Editing a nanobody against an HPt domain-containing protein

The target was an HPt domain-containing protein from Robiginitomaculum sp.: MFEDDDFELPDDLAAMADAAGAALAGMGEEFAAGAEGDAGALKGHLEKAAQSVDDEGFQQNMARAFGIAHDLKGQGSTFGYNLVTEIAGHLCTLTRPQNNPGRETLPQIQVCAQALLDVLAGRIDGDGGTIGVRLRETLGIG

The nanobody started out as: DVQLQESGGGLVQAGGSLRLSCAASGSTLSDYYAGWWRQAPGKEREFVARIGDDGSTRLADSVKGRFTISIDSAENTLALQMNRLKPEDTAVYYCFAFGLGSYWGQGTQVTVSS

The predicted pose of the binder on its target:
């Protein structure tokens, strides 16, 4: 009676876990690079909303910002960027079309969008440690 | 306010090495996520490397195995050791520090000739 079947399974699982961890780390960088572009596009929609002279243009750009924030919220934690999920979630709340956000909310929303871009540019993954705590406090998350 | 100043750029032949430094004042650099971005002429900025406030590092795939990032806490400086340089590493390299605000240096030119 050999225990080799049981030993082989734990060894195979460890190797698969190591390979998955390496693959996930690579996906984190691809996520961060793409998400930075998305955060830039989000910020661009907020700038267009601020420049809009009519309600339709304003609401259209706010809705586009919401869509991007919603996608980033859904992806961040999966790729090791929990702080991105939290900031994007806050942006979703602030931009949600059902809440009918007005122009007076733009400065707060733009500060959050800039923070999201900064987190991604700095590759601040996970919950961001001490920096993350201070960002959550500054942005009013929590 | 955090002030960042890069140095150590220059002209180097392919295969050579350079060490960039970024001196920080106004705050303790190790309390920030600090790192390097670069921008080649006519291209968008590209992430190079960063060191987190816990000392963890992250490097772009294009520089892994060739570049090393570090902080000298006593000197409050960030360093980027660049080995086995390639012509495609030619760019202006910008030091950054991110936390409650984002701070950028003015950049230092690195030119790698073939």
């Amino acid at each position: 009676m050999f225990e080799d079947d049981d030993f082989e399974l734990p060894d195979d699982l460890a190797a698969m876990a190591d390979a998955a961890g390496a693959a996930l780390a690579g996906m984190g960088e691809e996520f961060a690079a793409g998400a930075e572009g998305d955060a830039g596009a989000l910020k661009g929609h907020l700038e267009k909303a601020a420049q809009s002279v009519d309600d339709e243009g304003f609401q259209q750009n706010m809705a586009r910002a919401f869509g991007i924030a919603h996608d980033l919220k859904g992806q961040g934690s999966t790729f090791g960027y929990n702080l991105v999920t939290e900031i994007a979630g806050h942006l979703c709340t602030l931009t949600r079309p059902q809440n009918n956000p007005g122009r007076e909310t733009l400065p707060q929303i733009q500060v959050c969008a800039q923070a999201l871009l900064d987190v991604l540019a700095g590759r601040i993954d996970g919950d961001g440690g001490t920096i993350g705590v201070r960002l959550r406090e500054t942005l009013g998350i929590g | 306010d955090v002030q960042l100043q890069e140095s150590g750029g220059g002209l180097v032949q392919a295969g050579g090495s350079l060490r960039l430094s970024c001196a920080a004042s106004g705050s303790t650099l190790s309390d920030y996520y600090a790192g390097w971005w670069r921008q080649a002429p006519g291209k968008e900025r590209e992430f190079v490397a960063r060191i987190g406030d816990d000392g963890s590092t992250r490097l772009a795939d294009s520089v892994k195995g060739r570049f090393t990032i570090s902080i000298d806490s006593a000197e409050n400086t960030l360093a980027l050791q660049m080995n086995r340089l390639k012509p495609e590493d030619t760019a202006v390299y910008y030091c950054f520090a991110f936390g409650l605000g984002s701070y950028w240096g003015q950049g230092t030119q690195v030119t790698v000739s073939s």

Nothing was measured at the bench; all the structures and all the effects on binding were computed.

Round 1. Lysine in place of Asp53 and asparagine in place of Leu100, numbering straight along the nanobody, were predicted to be strongly deleterious. Asp53, in CDR2, had only grazed the target's Gly128, Thr130 and Ile131, while Leu100, in CDR3, had rested against its Arg134. The variant could not be placed reliably, and neither edit could be blamed alone. The starting design remained the parent sequence, the best so far and the base for further edits.

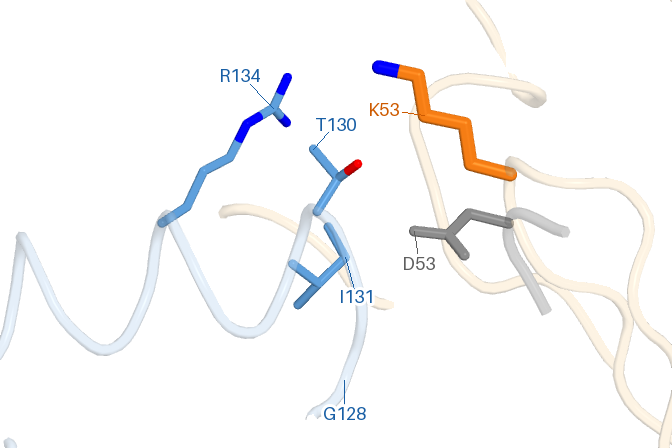
Lysine in place of Asp53, with the old side chain gray, the new one orange, and the target's Gly128, Thr130, Ile131 and Arg134 blue. Each close-up shows one of several predicted models, with close polar atoms joined by dashes; a bond that most other predictions lack is treated as absent in the text.

Round 2. With lysine in place of Phe98 in CDR3, computed binding went down sharply. The ring had covered the target's helical Ala121 and Gly122. Lysine lay against Gly122 and Asp118 but formed no salt bridge. A charge on this small, nonpolar patch probably cost more than the contacts gained elsewhere repaid.

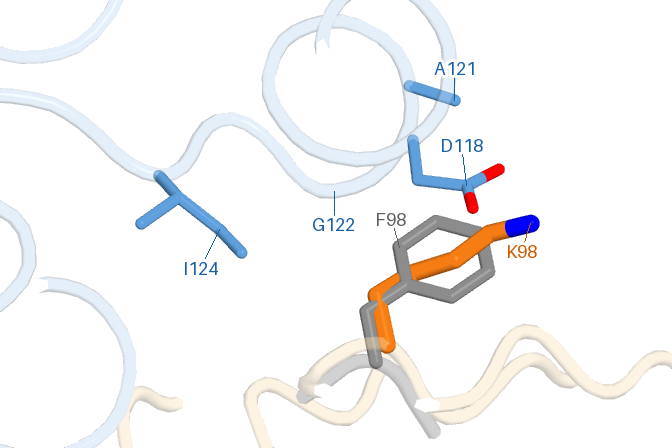
Lysine in place of Phe98, beside the target's Asp118, Ala121, Gly122 and Ile124.

Round 3. Valine in place of Leu100 gave a better predicted binder, which became the parent sequence. Valine kept the contact with the target's Arg134 and added Thr138, one helical turn along. Its compact, branched shape may have sat more snugly between them.

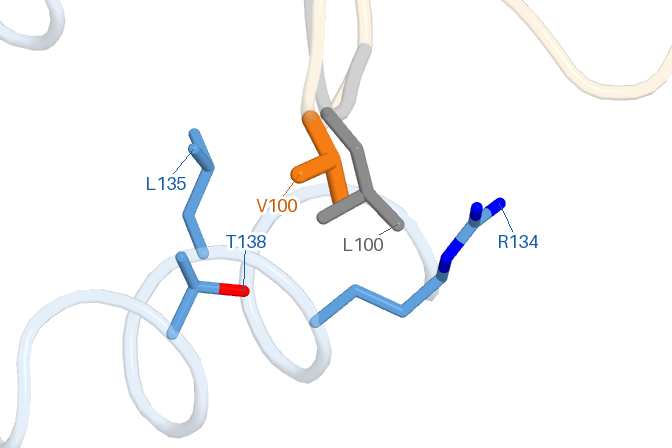
Valine in place of Leu100, with the target's Arg134, Leu135 and Thr138.

Round 4. Lysine in place of Phe98, now with tyrosine in place of Ser102, was predicted to be very harmful. Both original CDR3 residues had touched the target's Asp118, the serine through a hydrogen bond. No dependable complex emerged. Since the lysine had already done badly alone, the tyrosine's share was unknown.

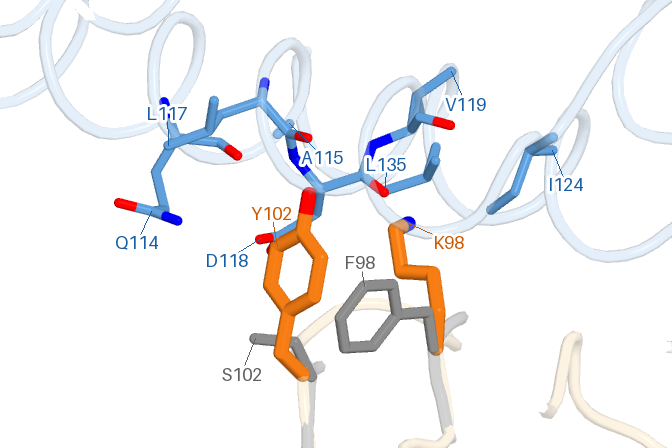
Lysine in place of Phe98 and tyrosine in place of Ser102, laid onto the earlier pose near the target's Gln114, Asp118 and Ile124.

Round 5. Leucine in place of Asp31 and lysine in place of Arg58 made a much poorer predicted binder. Asp31, in CDR1, had just brushed the target's Ile131. Arg58, in CDR2, had leaned on Arg123 in a target loop and formed a salt bridge with its Asp125. Lysine preserved the charge, but with no trustworthy placement of the variant, the cause stayed open.

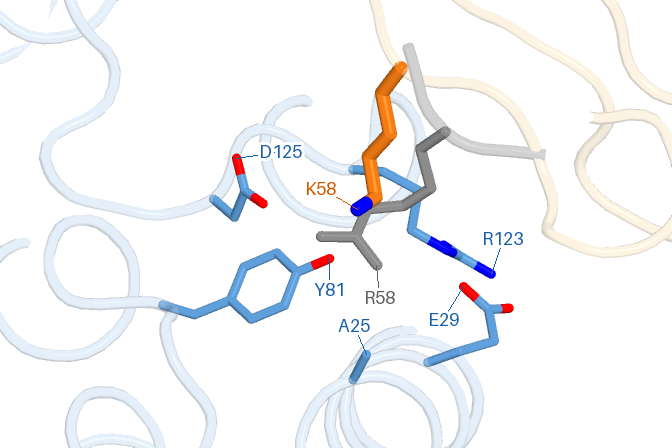
Lysine in place of Arg58, near the target's Glu29, Tyr81, Arg123 and Asp125.

Round 6. Histidine in place of Tyr33 and aspartate in place of Gly99 sent computed binding far down. Tyr33, in CDR1, had lain across the target's Ile124 and Ile131, and Gly99, in CDR3, had skimmed its Ile131 and Leu135. The new contacts were uncertain, but both edits added polarity opposite hydrophobic side chains, a likely mismatch.

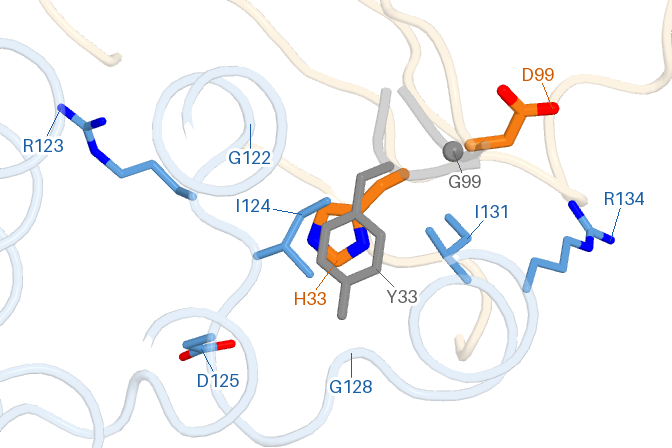
Histidine in place of Tyr33 and aspartate in place of Gly99, with the target's Ile124, Ile131 and Arg134.

Round 7. Isoleucine in place of Arg50 and leucine in place of Val100 were predicted to be severely deleterious. Arg50, in CDR2, had held the target loop through a hydrogen bond to the Arg123 backbone and a salt bridge to Asp125, neither possible for an isoleucine side chain. The leucine merely restored the starting residue opposite the target's Arg134, so the lack of a settled complex pointed mainly to the missing arginine.

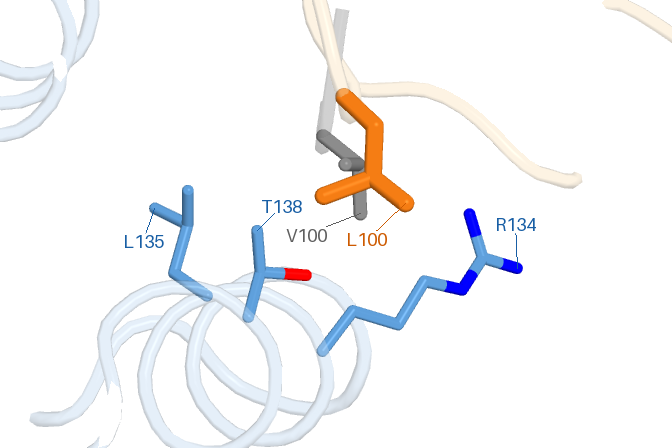
Leucine in place of Val100, facing the target's Arg134, Leu135 and Thr138.

Round 8. With glycine in place of Arg58 and isoleucine in place of Phe96, computed binding went down. Neither new residue held a steady contact: position 58 let go of the target's Arg123 and Asp125, and position 96, in CDR3, of its Gly122. The nanobody's Ser102 also lost its hydrogen bond. New contacts elsewhere apparently fell short of compensating.

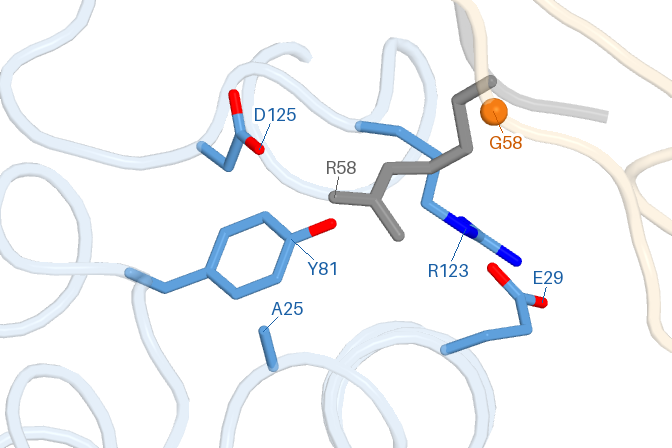
Glycine in place of Arg58, near the target's Glu29, Tyr81, Arg123 and Asp125.

Round 9. Valine in place of Gly99 was predicted to be very harmful. Valine made only glancing contact with the target's Ile131 and Arg134. Around it, the nanobody's Tyr33 lost Ile131, while its Tyr32 picked up Ile131 and a hydrogen bond to Arg134. The reshuffling suggested that a branched side chain did not fit comfortably here.

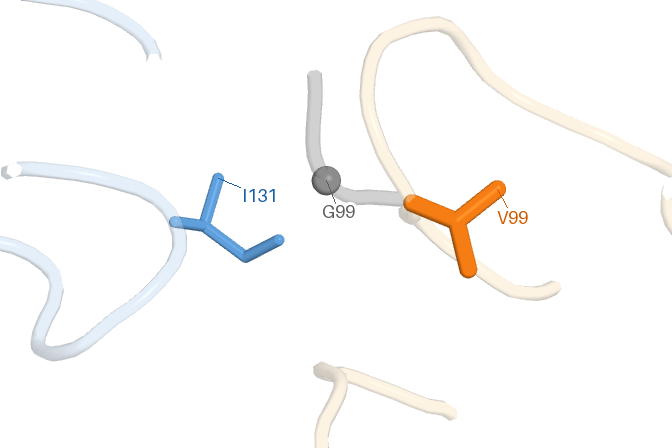
Valine in place of Gly99, next to the target's Ile131.

Round 10. Lysine in place of Arg50 and tyrosine in place of Arg58 yielded a far poorer predicted binder. Both arginines had paired with the target's Asp125, and without them no convincing arrangement was found. Lysine kept a positive charge, though perhaps not the reach and hydrogen-bonding geometry to engage the target's Arg123 backbone as well.

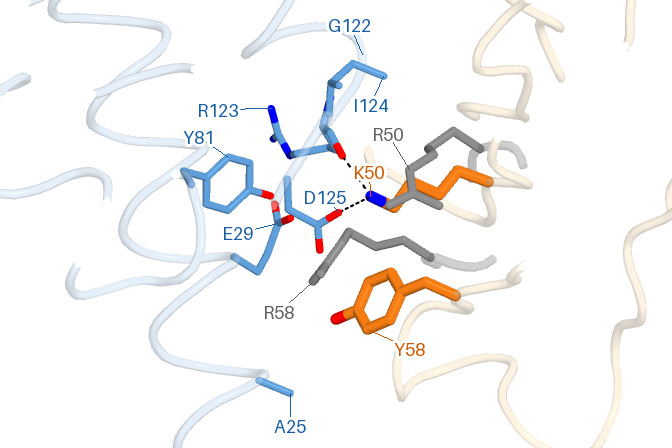
Lysine in place of Arg50 and tyrosine in place of Arg58, by the target's Tyr81, Arg123 and Asp125.

Round 11. Arginine in place of both Tyr33 and Phe96 was predicted to be strongly deleterious. Between them, the rings had covered the target's Gly122, Ile124 and Ile131. The variant's position was unresolved, but that uncharged surface would probably offer little to a buried arginine.

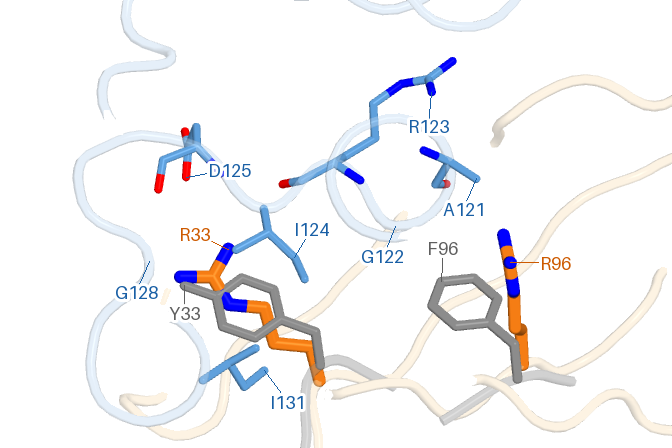
Arginine in place of Tyr33 and Phe96, with the target's Ala121, Gly122, Ile124 and Ile131.

Round 12. When isoleucine stood in place of Tyr33, computed binding fell steeply. Isoleucine still met the target's Ile124 and Ile131, so the contacts did not explain the loss. Hydrophobicity alone seemed insufficient, and the broad, flat ring may have mattered.

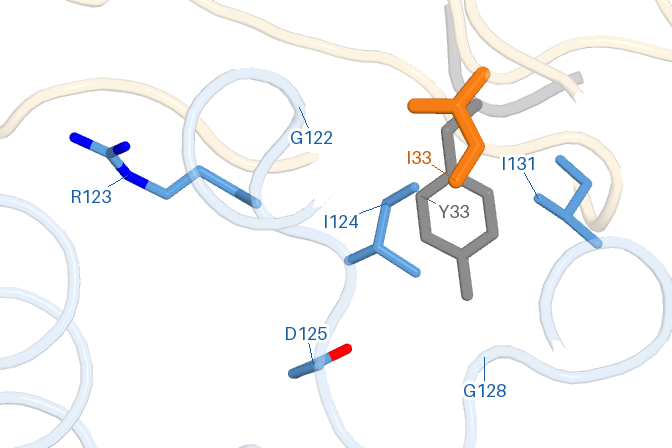
Isoleucine in place of Tyr33, beside the target's Arg123, Ile124 and Ile131.

Round 13. Leucine in place of Arg58 and serine in place of Gly101 were predicted to be beneficial, and both entered the parent sequence. Leucine gave up the salt bridge to the target's Asp125 but stayed against its Arg123, possibly easing repulsion between like charges. Position 101, in CDR3, had no lasting target contact before or after, although neighbouring Val100 now reached the target's Leu135. Either edit could have supplied the gain.

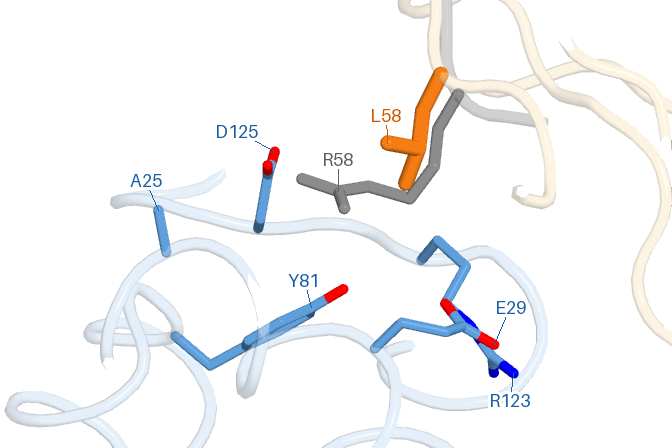
Leucine in place of Arg58, near the target's Glu29, Tyr81, Arg123 and Asp125.

Round 14. Glutamate in place of Arg50 and tryptophan in place of Leu58 drove computed binding far down. No reliable complex was available to inspect. Glutamate would have set a negative charge opposite the target's Asp125, formerly a salt-bridge partner, and tryptophan may have crowded the spot where leucine met the target's Arg123.

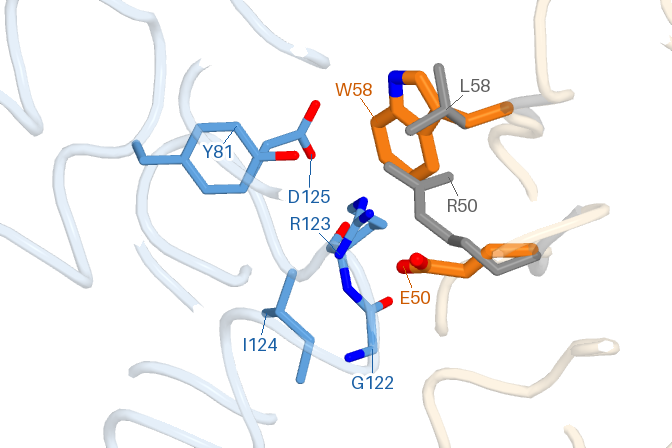
Glutamate in place of Arg50 and tryptophan in place of Leu58, laid onto the earlier pose by the target's Tyr81, Arg123 and Asp125.

Round 15. Serine in place of Gly99 was predicted to be harmful. Serine sat more firmly on the target's Ile131 than glycine had. However, the nanobody's Phe98 traded the target's Ala121 and Gly122 for Val119 and Ile124, and Val100 lost the target's Leu135. The local gain seemed to come at its neighbours' expense.

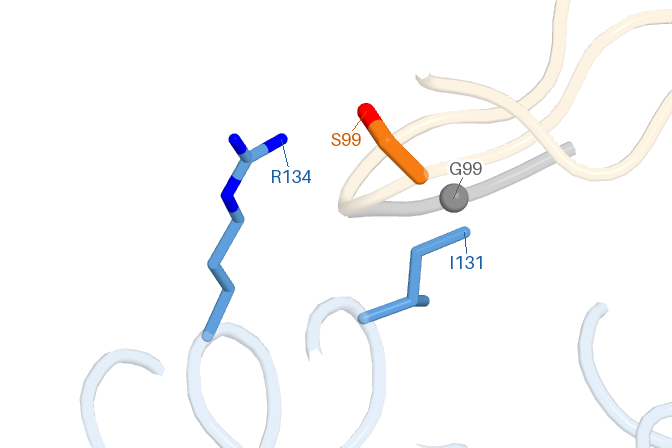
Serine in place of Gly99, with the target's Ile131 and Arg134.

Round 16. With valine in place of Phe98 and alanine in place of Gly99, computed binding went up, and this became the parent sequence. Alanine settled against the target's Ile131, while valine kept its Asp118 and Gly122 and exchanged Ala121 for Ile124. In the framework, Trp104 took up the target's Ala121 and Trp37 gained its Arg123. Shrinking residue 98 may have made room for a methyl group at 99, but neither edit was tried alone.

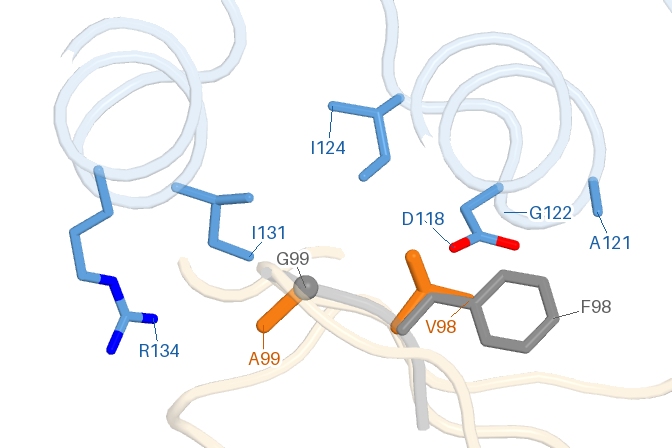
Valine in place of Phe98 and alanine in place of Gly99, with the target's Asp118, Ala121, Gly122, Ile124 and Ile131.

Round 17. Valine in place of Ala34 was predicted to be about neutral, and the parent sequence was retained. Neither side chain at this CDR1 position engaged the target steadily. The nanobody's Trp37 lost its contact with the target's Arg123, at no evident cost.

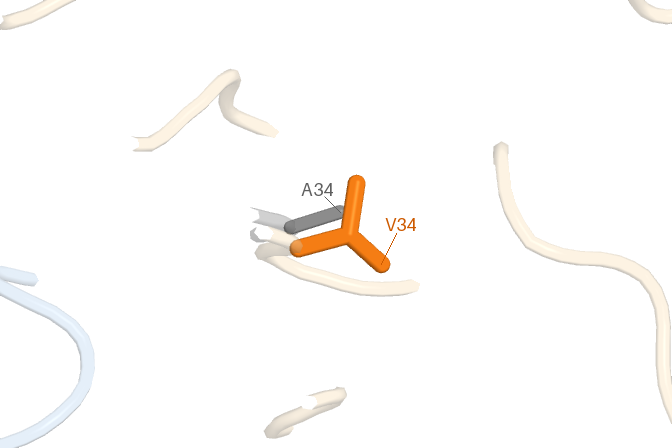
Valine in place of Ala34, with no target residue near enough to be drawn.

The best design overall came from round 16 and was a far better predicted binder than the start. It carried Leu58, Val98, Ala99, Val100 and Ser101: DVQLQESGGGLVQAGGSLRLSCAASGSTLSDYYAGWWRQAPGKEREFVARIGDDGSTLLADSVKGRFTISIDSAENTLALQMNRLKPEDTAVYYCFAVAVSSYWGQGTQVTVSS

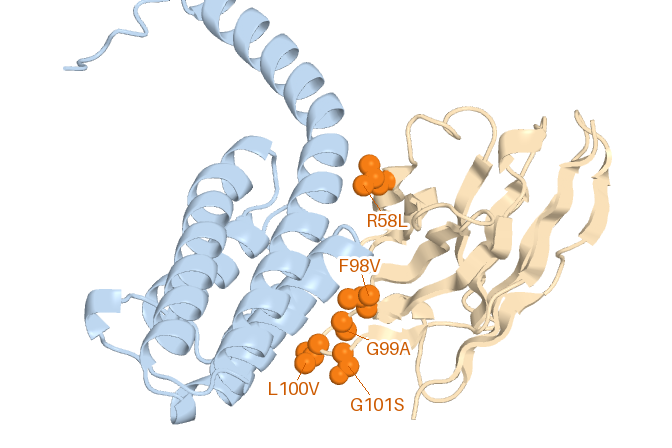
The whole final complex, with the target pale blue, the nanobody pale orange and the side chains that differ from the start as orange spheres.

The predictions favored a largely hydrophobic binding surface with well-placed polar anchors. At the target's Arg123 to Asp125 loop, they favored arginine at nanobody position 50, for its salt bridge and backbone hydrogen bond, and tyrosine at 33, spanning the loop and the target's Ile131. Position 58 did not need a charge, since leucine served there in a design that also had Ser101.

Along the target's helices, the preferred CDR3 had compact nonpolar residues: valine at 98 paired with alanine at 99, and valine at 100 against the target's Arg134, Leu135 and Thr138. The nanobody's Phe96 covered the target's Gly122, and its Ser102 hydrogen-bonded to the target's Asp118. Framework residues Trp37, Phe47 and Trp104, never edited, completed the interface, with Trp37 hydrogen-bonding to the target's Ala121 backbone.

The predictions argued against replacing Arg50 or Tyr33, against lysine at 98, and against valine or serine at 99 beside Phe98. Paired edits also suggested keeping new charges away from the nonpolar surface around the target's Gly122, Ile124 and Ile131.